A binder for this site on Photorhabdus chorismate mutase faces a mixed chemical problem: greasy side chains lie among charged ones, and a loop offers backbone groups for hydrogen bonding. Every structure and effect described here was computed, and none was measured.

Target sequence: MTKSEYMTLSMINKQDILQPHRESLDVINMQILTLLSERMKICMKIAEIKAEQDIPMMQPQRITSLLDILRDKSTDFGLRPEYTELVFRLVIEETCRQEEELIDQLLREKKNNNENIAH

Starting minibinder, 67 residues: MNYEGMSAEELKDLFYSRVEEAEKAGETETAHKYRKEFSRLLDRYAKNPENEDRVFEIKYGLYDGAV

Predicted structure:
């Protein structure tokens, strides 16, 4: 085997070593998207139910309780508490923004329906 | 009402009671309006990094969809 052939085969082996790990990350990334999607759907369903049944929306202690639990659990999962908290702050921010948009839409639909009935 | 000079905690006590009263009265549009106004006032406090963590918890305690 020539030196050139050995170097070529060695490079091919190095590329193969990483490929299973890249494929695992691809799977994990899709699982993260799936969980974020399911979490959003549940939150929007809860908001819709509360709006339909006139249940109070405000939950002043749930954010604090959630963040406390996440900080306490992070090191058990091998994660820094500060990192985990920042991730969930982004999740919470987007969820609340979409809740606000949902309530705006429901209020507009209620007003439009009342105007049509009165005519 | 003048909110200048109030702490984030004093604003929390004031606006949480306003939103709670509106929700108990079934005045959903009024409660939603208060949540939006309060959130905007709190964004000013969040510009100071010392307040960011406290403001986050107060602001998003106004909404249920976060949890």
């Amino acid at each position: 085997m020539t030196k050139s052939e050995y170097m070529t085969l060695s490079m091919i082996n190095k590329q193969d070593i990483l490929q299973p790990h890249r494929e695992s990350l691809d799977v994990i990334n899709m699982q993260i998207l799936t969980l974020l999607s399911e979490r959003m759907k549940i939150c929007m369903k809860i908001a819709e139910i509360k709006a339909e049944q006139d249940i109070p929306m405000m939950q002043p202690q749930r954010i604090t309780s959630l963040l406390d639990i996440l900080r306490d659990k992070s090191t058990d999962f091998g994660l820094r508490p500060e990192y985990t908290e920042l991730v969930f702050r982004l999740v919470i921010e987007e969820t609340c923004r979409q809740e606000e948009e949902l309530i705006d839409q429901l209020l507009r639909e209620k007003k439009n329906n009342n105007e049509n009935i009165a005519h | 009402m003048n909110y200048e000079g109030m702490s984030a905690e004093e604003l929390k006590d004031l606006f949480y009671s306003r939103v709670e009263e509106a929700e108990k009265a079934g005045e959903t549009e009024t409660a939603h309006k208060y949540r939006k106004e309060f959130s905007r006032l709190l964004d000013r406090y969040a510009k100071n990094p010392e307040n960011e963590d406290r403001v986050f918890e107060i602001k998003y305690g106004l909404y249920d969809g976060a949890v």

Each design was made from the best so far, called the reference, and compared with it. Swaps are always in the binder, and target residues are marked as such.

With E23→H + K36→F + D53→P + Y60→S, predicted affinity decreased. No reliable placement emerged, so only the old contacts offer clues. E23 had hydrogen-bonded to the target's loop backbone, K36 and D53 had formed salt bridges with target D104 and R89, and Y60 had covered target I63, I92 and C96. Any of these could have mattered.

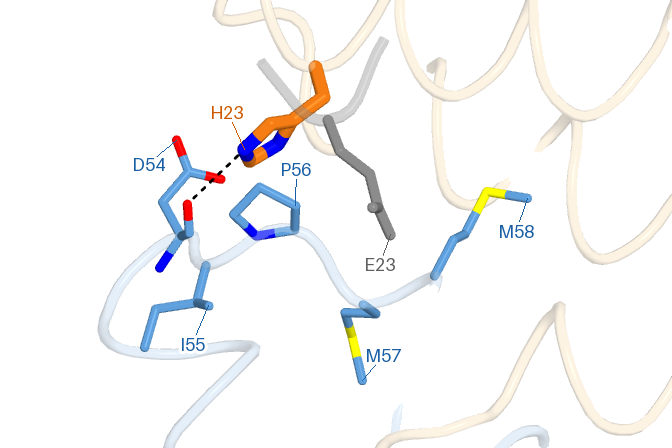
E23→H near target P56, M57 and M58, with the old side chain gray, the new one orange and target residues blue. Throughout, dashed lines are the polar contacts of just the one model drawn; the text goes by what most predictions agree on, which may be fewer bonds.

V19→I left the modelled interaction about the same. Both side chains rested on target M58, so the extra carbon apparently added little here. The starting design remained the reference.

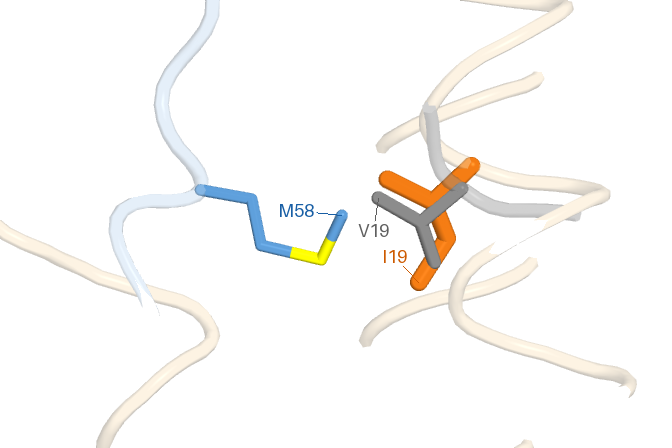
V19→I beside target M58.

The calculation disfavored E23→A + E52→A + F56→Y + L62→F, and the binder's position became uncertain. E52 and L62 had only grazed the target. E23's hydrogen bonds and F56's seat among target I63, L67 and I92 are likelier suspects, though neither swap was isolated here.

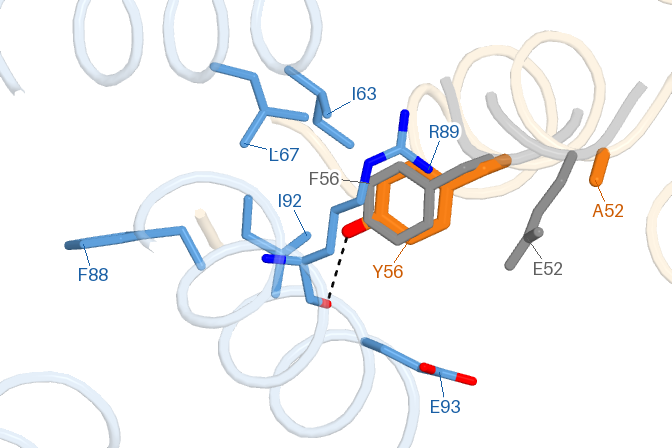
F56→Y and E52→A with target I63, L67, R89 and I92.

D64→G was expected to enhance affinity. Aspartate had formed a salt bridge with target K50, whereas glycine made only glancing contacts. Nearby, however, V67 gained packing on target I63 and I92. Glycine's flexibility may have let the binder's tail settle better, outweighing the lost charge pair. This design became the reference.

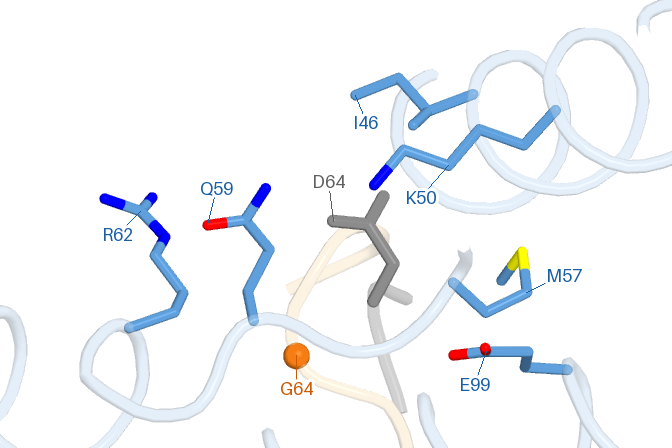
D64→G near target K50, M57, Q59 and E99.

For V19→I + T28→S + E57→Y + G61→A, the modelled interaction got much stronger. E57 had hydrogen-bonded to target T64; tyrosine lay across target I63, T64 and L67 and bonded to target E85. A61 kept a backbone bond to target Q59 while adding packing on target P60. S28 found a hydrogen bond to target D54, and I19 stayed on target M58. Added nonpolar coverage plausibly helped, but the credit could not be divided. All four swaps were carried forward.

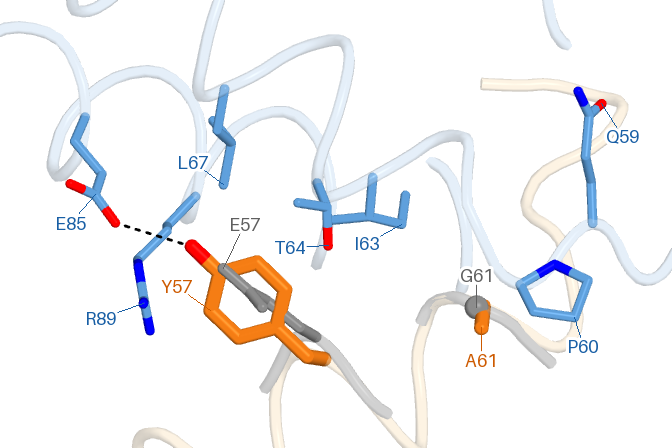
E57→Y and G61→A with target P60, I63, T64, L67 and E85.

E29→I made no appreciable difference to predicted affinity and was not kept. Either residue leaned on target L107, suggesting that this contact did not depend on charge.

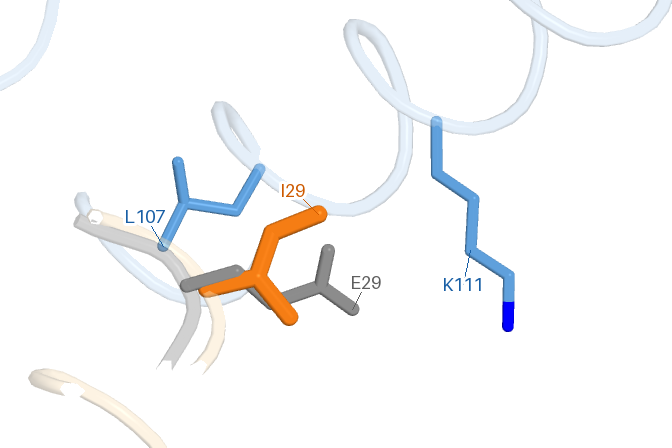
E29→I near target L107 and K111.

The design with R35→Y + F56→Y + Y60→L + G64→E was predicted to bind much more weakly, and could not be placed with confidence. It altered both rings that had packed on target I63 and I92, and put an acid where glycine had been preferred to aspartate. Several disruptions may have added up.

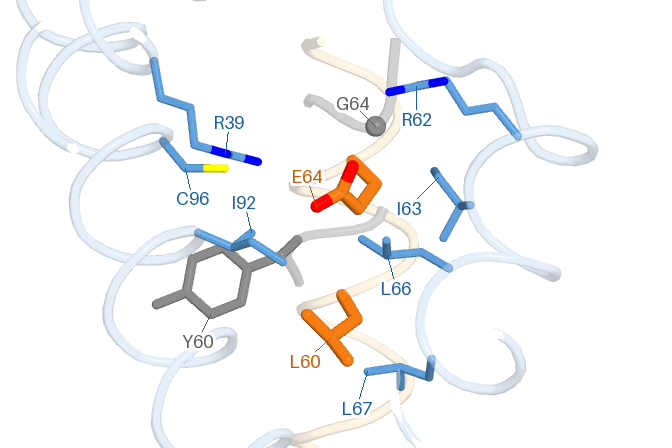
G64→E and Y60→L near target R62, I63, I92 and C96.

Y16→E + A61→R + A66→G + V67→A was expected to reduce affinity sharply. No dependable complex was obtained. Y16 and A61 had touched target P60, A66 target I46 and A47, and V67 target I63 and I92. Each swap charged or shrank a side chain that had rested on nonpolar surface, a likely cost.

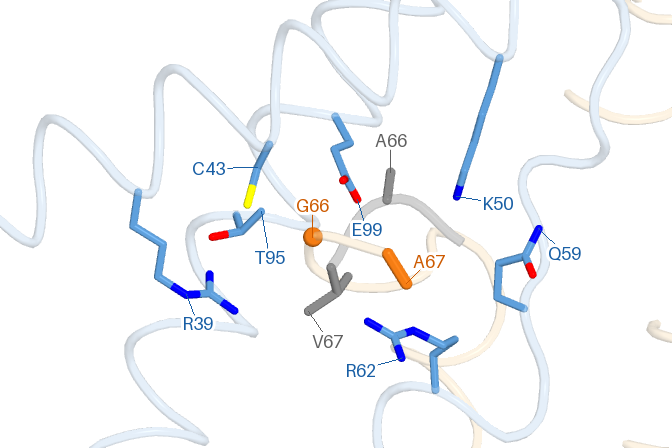
V67→A and A66→G near target R39, C43, R62 and T95.

Predicted affinity fell steeply with K12→H + I19→V + D53→S + G64→D. Position 12 had no lasting contact either way, and V19 still met target M58. S53 reduced the salt bridge with target R89 to a hydrogen bond. D64 regained its pairing with target K50 but also sat near the like charge of target E99. That repulsion would fit the earlier preference for glycine, although the other swaps cloud the comparison.

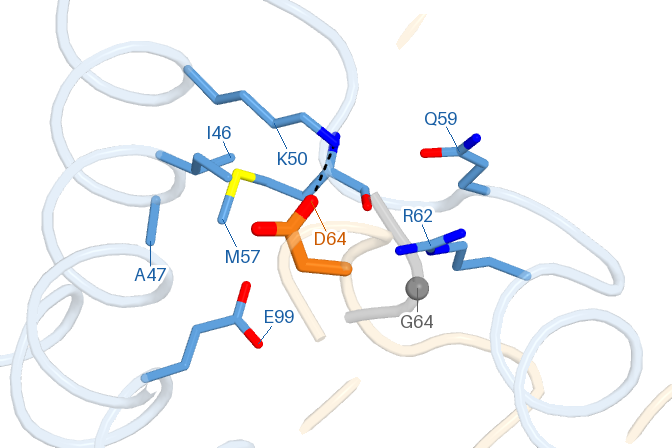
G64→D with target K50, M57 and E99.

I19→V + F56→Y + Y57→E + G65→S made the modelled interaction far weaker. V19 lost steady contact with target M58, Y56 retained only target R89, and E57 merely brushed target I63. S65 hydrogen-bonded to target K50 and E99, but the backbone bond from position 65 to target M57 disappeared. The new polar contacts seemingly could not repay the lost packing.

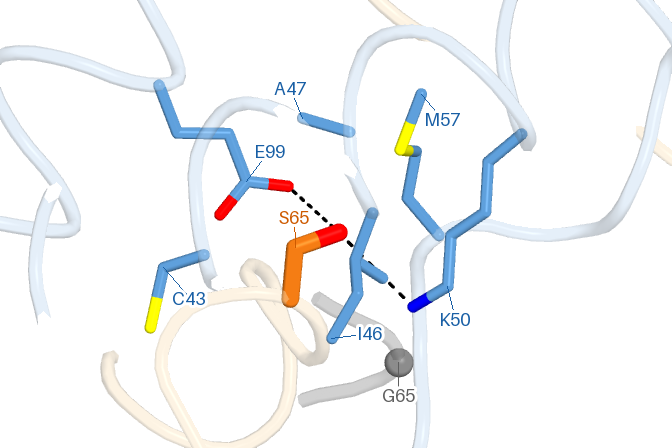
G65→S near target I46, A47, K50 and E99, with the old binder overlaid on the new pose.

I19→V + E20→D was strongly disfavored by the calculation. V19 still packed on target M58, and residue 20 grazed it as before, so the local contacts do not explain the size of the drop. Elsewhere, hydrogen bonds from E23, S28 and H32 were lost. Since valine and isoleucine had been comparable earlier, either D20 mattered or the intervening swaps had made position 19 more sensitive.

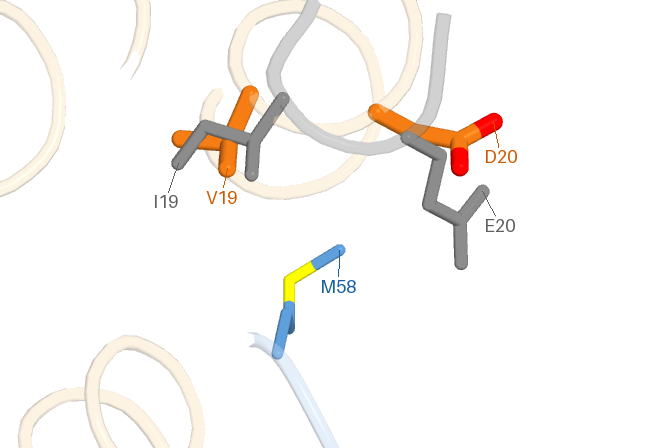
I19→V and E20→D beside target M58.

With F56→Y alone, the binder was predicted to bind far more weakly. Phenylalanine had nestled among target I63, L67, R89, I92 and E93. Tyrosine kept only target R89, hydrogen-bonding to its backbone. A hydroxyl needs room and a polar partner, and accommodating it probably pulled the ring off the nonpolar patch. This swap may also have burdened the earlier combinations containing it.

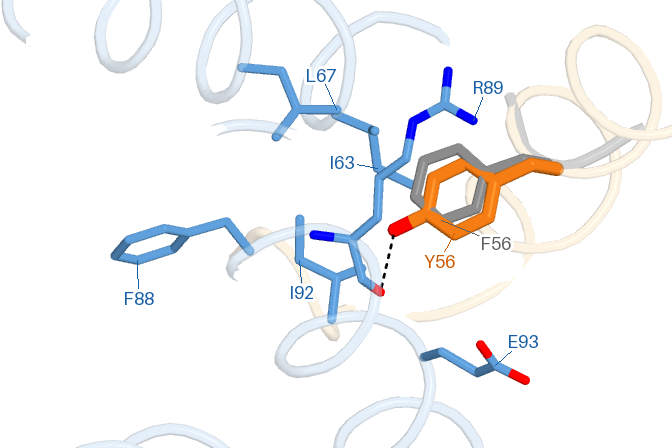
F56→Y among target I63, L67, R89 and I92.

Y57→E brought a large decrease in predicted affinity. Glutamate touched target I63 but gave up the ring's packing on target T64 and L67 and its bond to target E85. A flexible acid is likely a poor cover for this patch. The reversal suggests that tyrosine supplied part of the earlier four-swap gain.

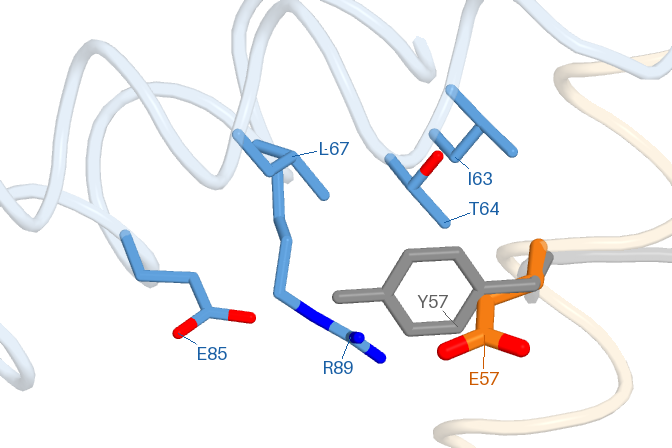
Y57→E with target I63, T64, L67 and E85.

The calculation favored A8→L + E21→S. Neither position held a lasting target contact before or after. Elsewhere, H32 gained packing on target D104, while R35 loosened from target M57 and Y63 lost a bond to target E100. These shifts offer no clear explanation, and an indirect effect through the binder's first helix is only a guess. Both swaps entered the reference.

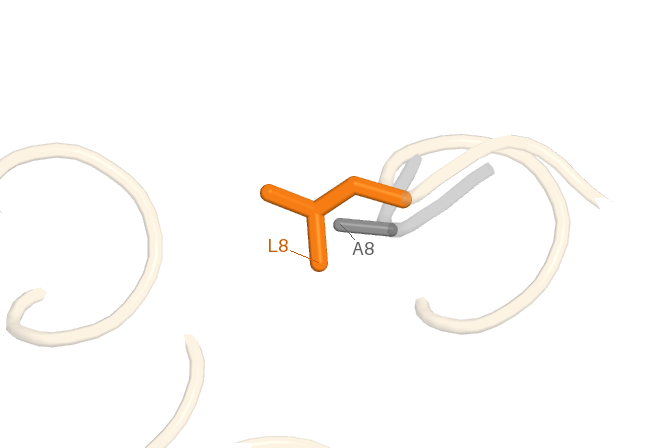
A8→L, with no target residue close enough to draw.

Under Y16→E + E20→P + K36→A + Y57→I, the modelled interaction weakened greatly, and no trustworthy arrangement was found. The swaps removed rings from target M58 and P60 and from target I63, T64 and L67, along with the salt bridge to target D104. Proline, lacking a backbone NH, may also have disturbed the first helix.

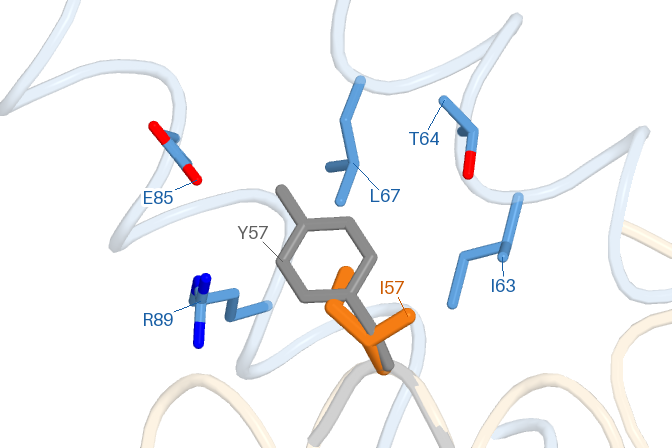
Y57→I near target I63, T64 and L67.

S28→I + Y63→E was expected to reduce affinity substantially. Isoleucine could not replace serine's hydrogen bond to target D54. Y63 had lain along target C96, E99 and E100, whereas glutamate packed only on the cysteine and brought its charge close to target E99. Lost bonding, lost coverage and repulsion could each have contributed.

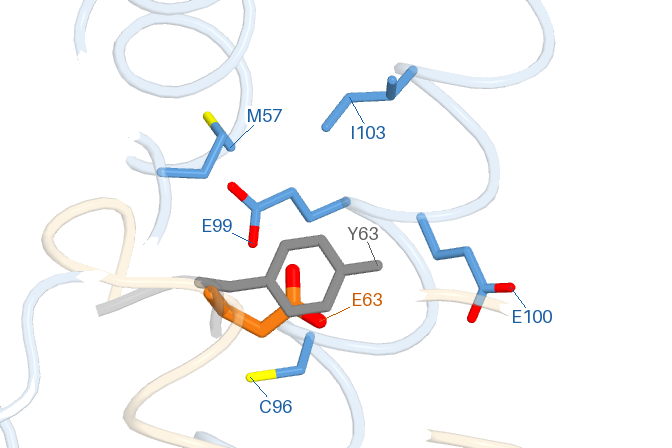
Y63→E with target C96, E99 and E100.

After Y16→F, predicted affinity was much lower. The ring stayed on target M58 but left target P60, and E23 and S28 lost hydrogen bonds to target M58 and D54. The tyrosine hydroxyl had shown no hydrogen bond to the target, so its role is unclear; it may have helped position the ring against the loop.

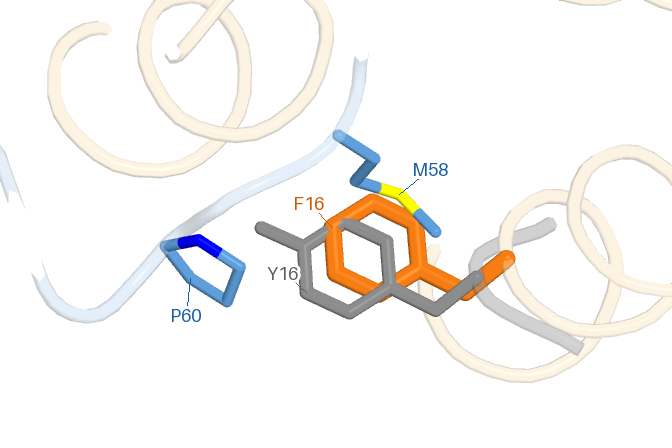
Y16→F beside target M58 and P60.

The R35→W design was predicted to bind much less tightly. Arginine had only skimmed target M57 and I103. Tryptophan packed on target E100, while E23, H32 and L62 lost hydrogen bonds to the target's backbone. The bulky ring may have nudged the binder out of alignment.

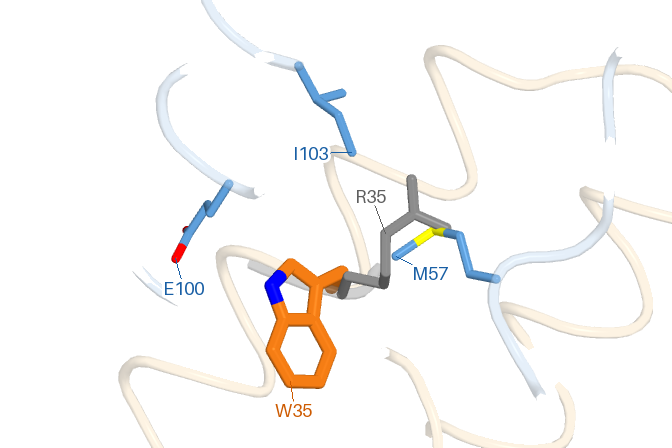
R35→W near target M57, E100 and I103.

The best design overall carried A8→L + V19→I + E21→S + T28→S + E57→Y + G61→A + D64→G. It had a confidently modelled interface and was predicted to bind far more tightly than the start.

Final sequence: MNYEGMSLEELKDLFYSRIESAEKAGESETAHKYRKEFSRLLDRYAKNPENEDRVFYIKYALYGGAV

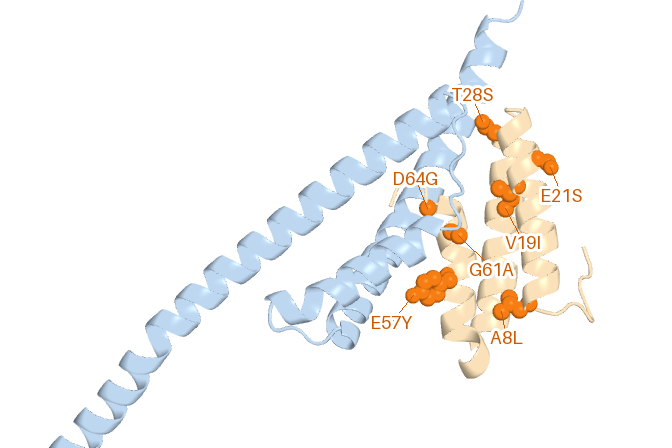
The final complex, with the target pale blue, the binder pale orange and side chains that differ from the start as orange spheres.

The predictions favor a binder that covers the target's I63, L67, I92 and C96 patch with the aromatic rings of F56, Y57 and Y60. Single swaps supported phenylalanine over tyrosine at 56 and tyrosine over glutamate at 57, while Y60 was changed only in combinations. Against the target's loop, they favor tyrosine at 16 and flexible glycine at 64, with I19, A61 and the backbone bonds to target M57, M58 and Q59 preserved.

Around this core, the favored design kept polar partners: E23 for the target's loop backbone, S28 for target D54, H32 and K36 for target D104, and D53 for target R89. Their individual worth was not isolated. The predictions argue against a hydroxyl at 56, an acid at 57, tryptophan at 35, phenylalanine at 16, and probably acids at 63 or 64 near target E99. They also suggest that a new hydrogen bond or salt bridge is a poor bargain here when it costs nonpolar packing.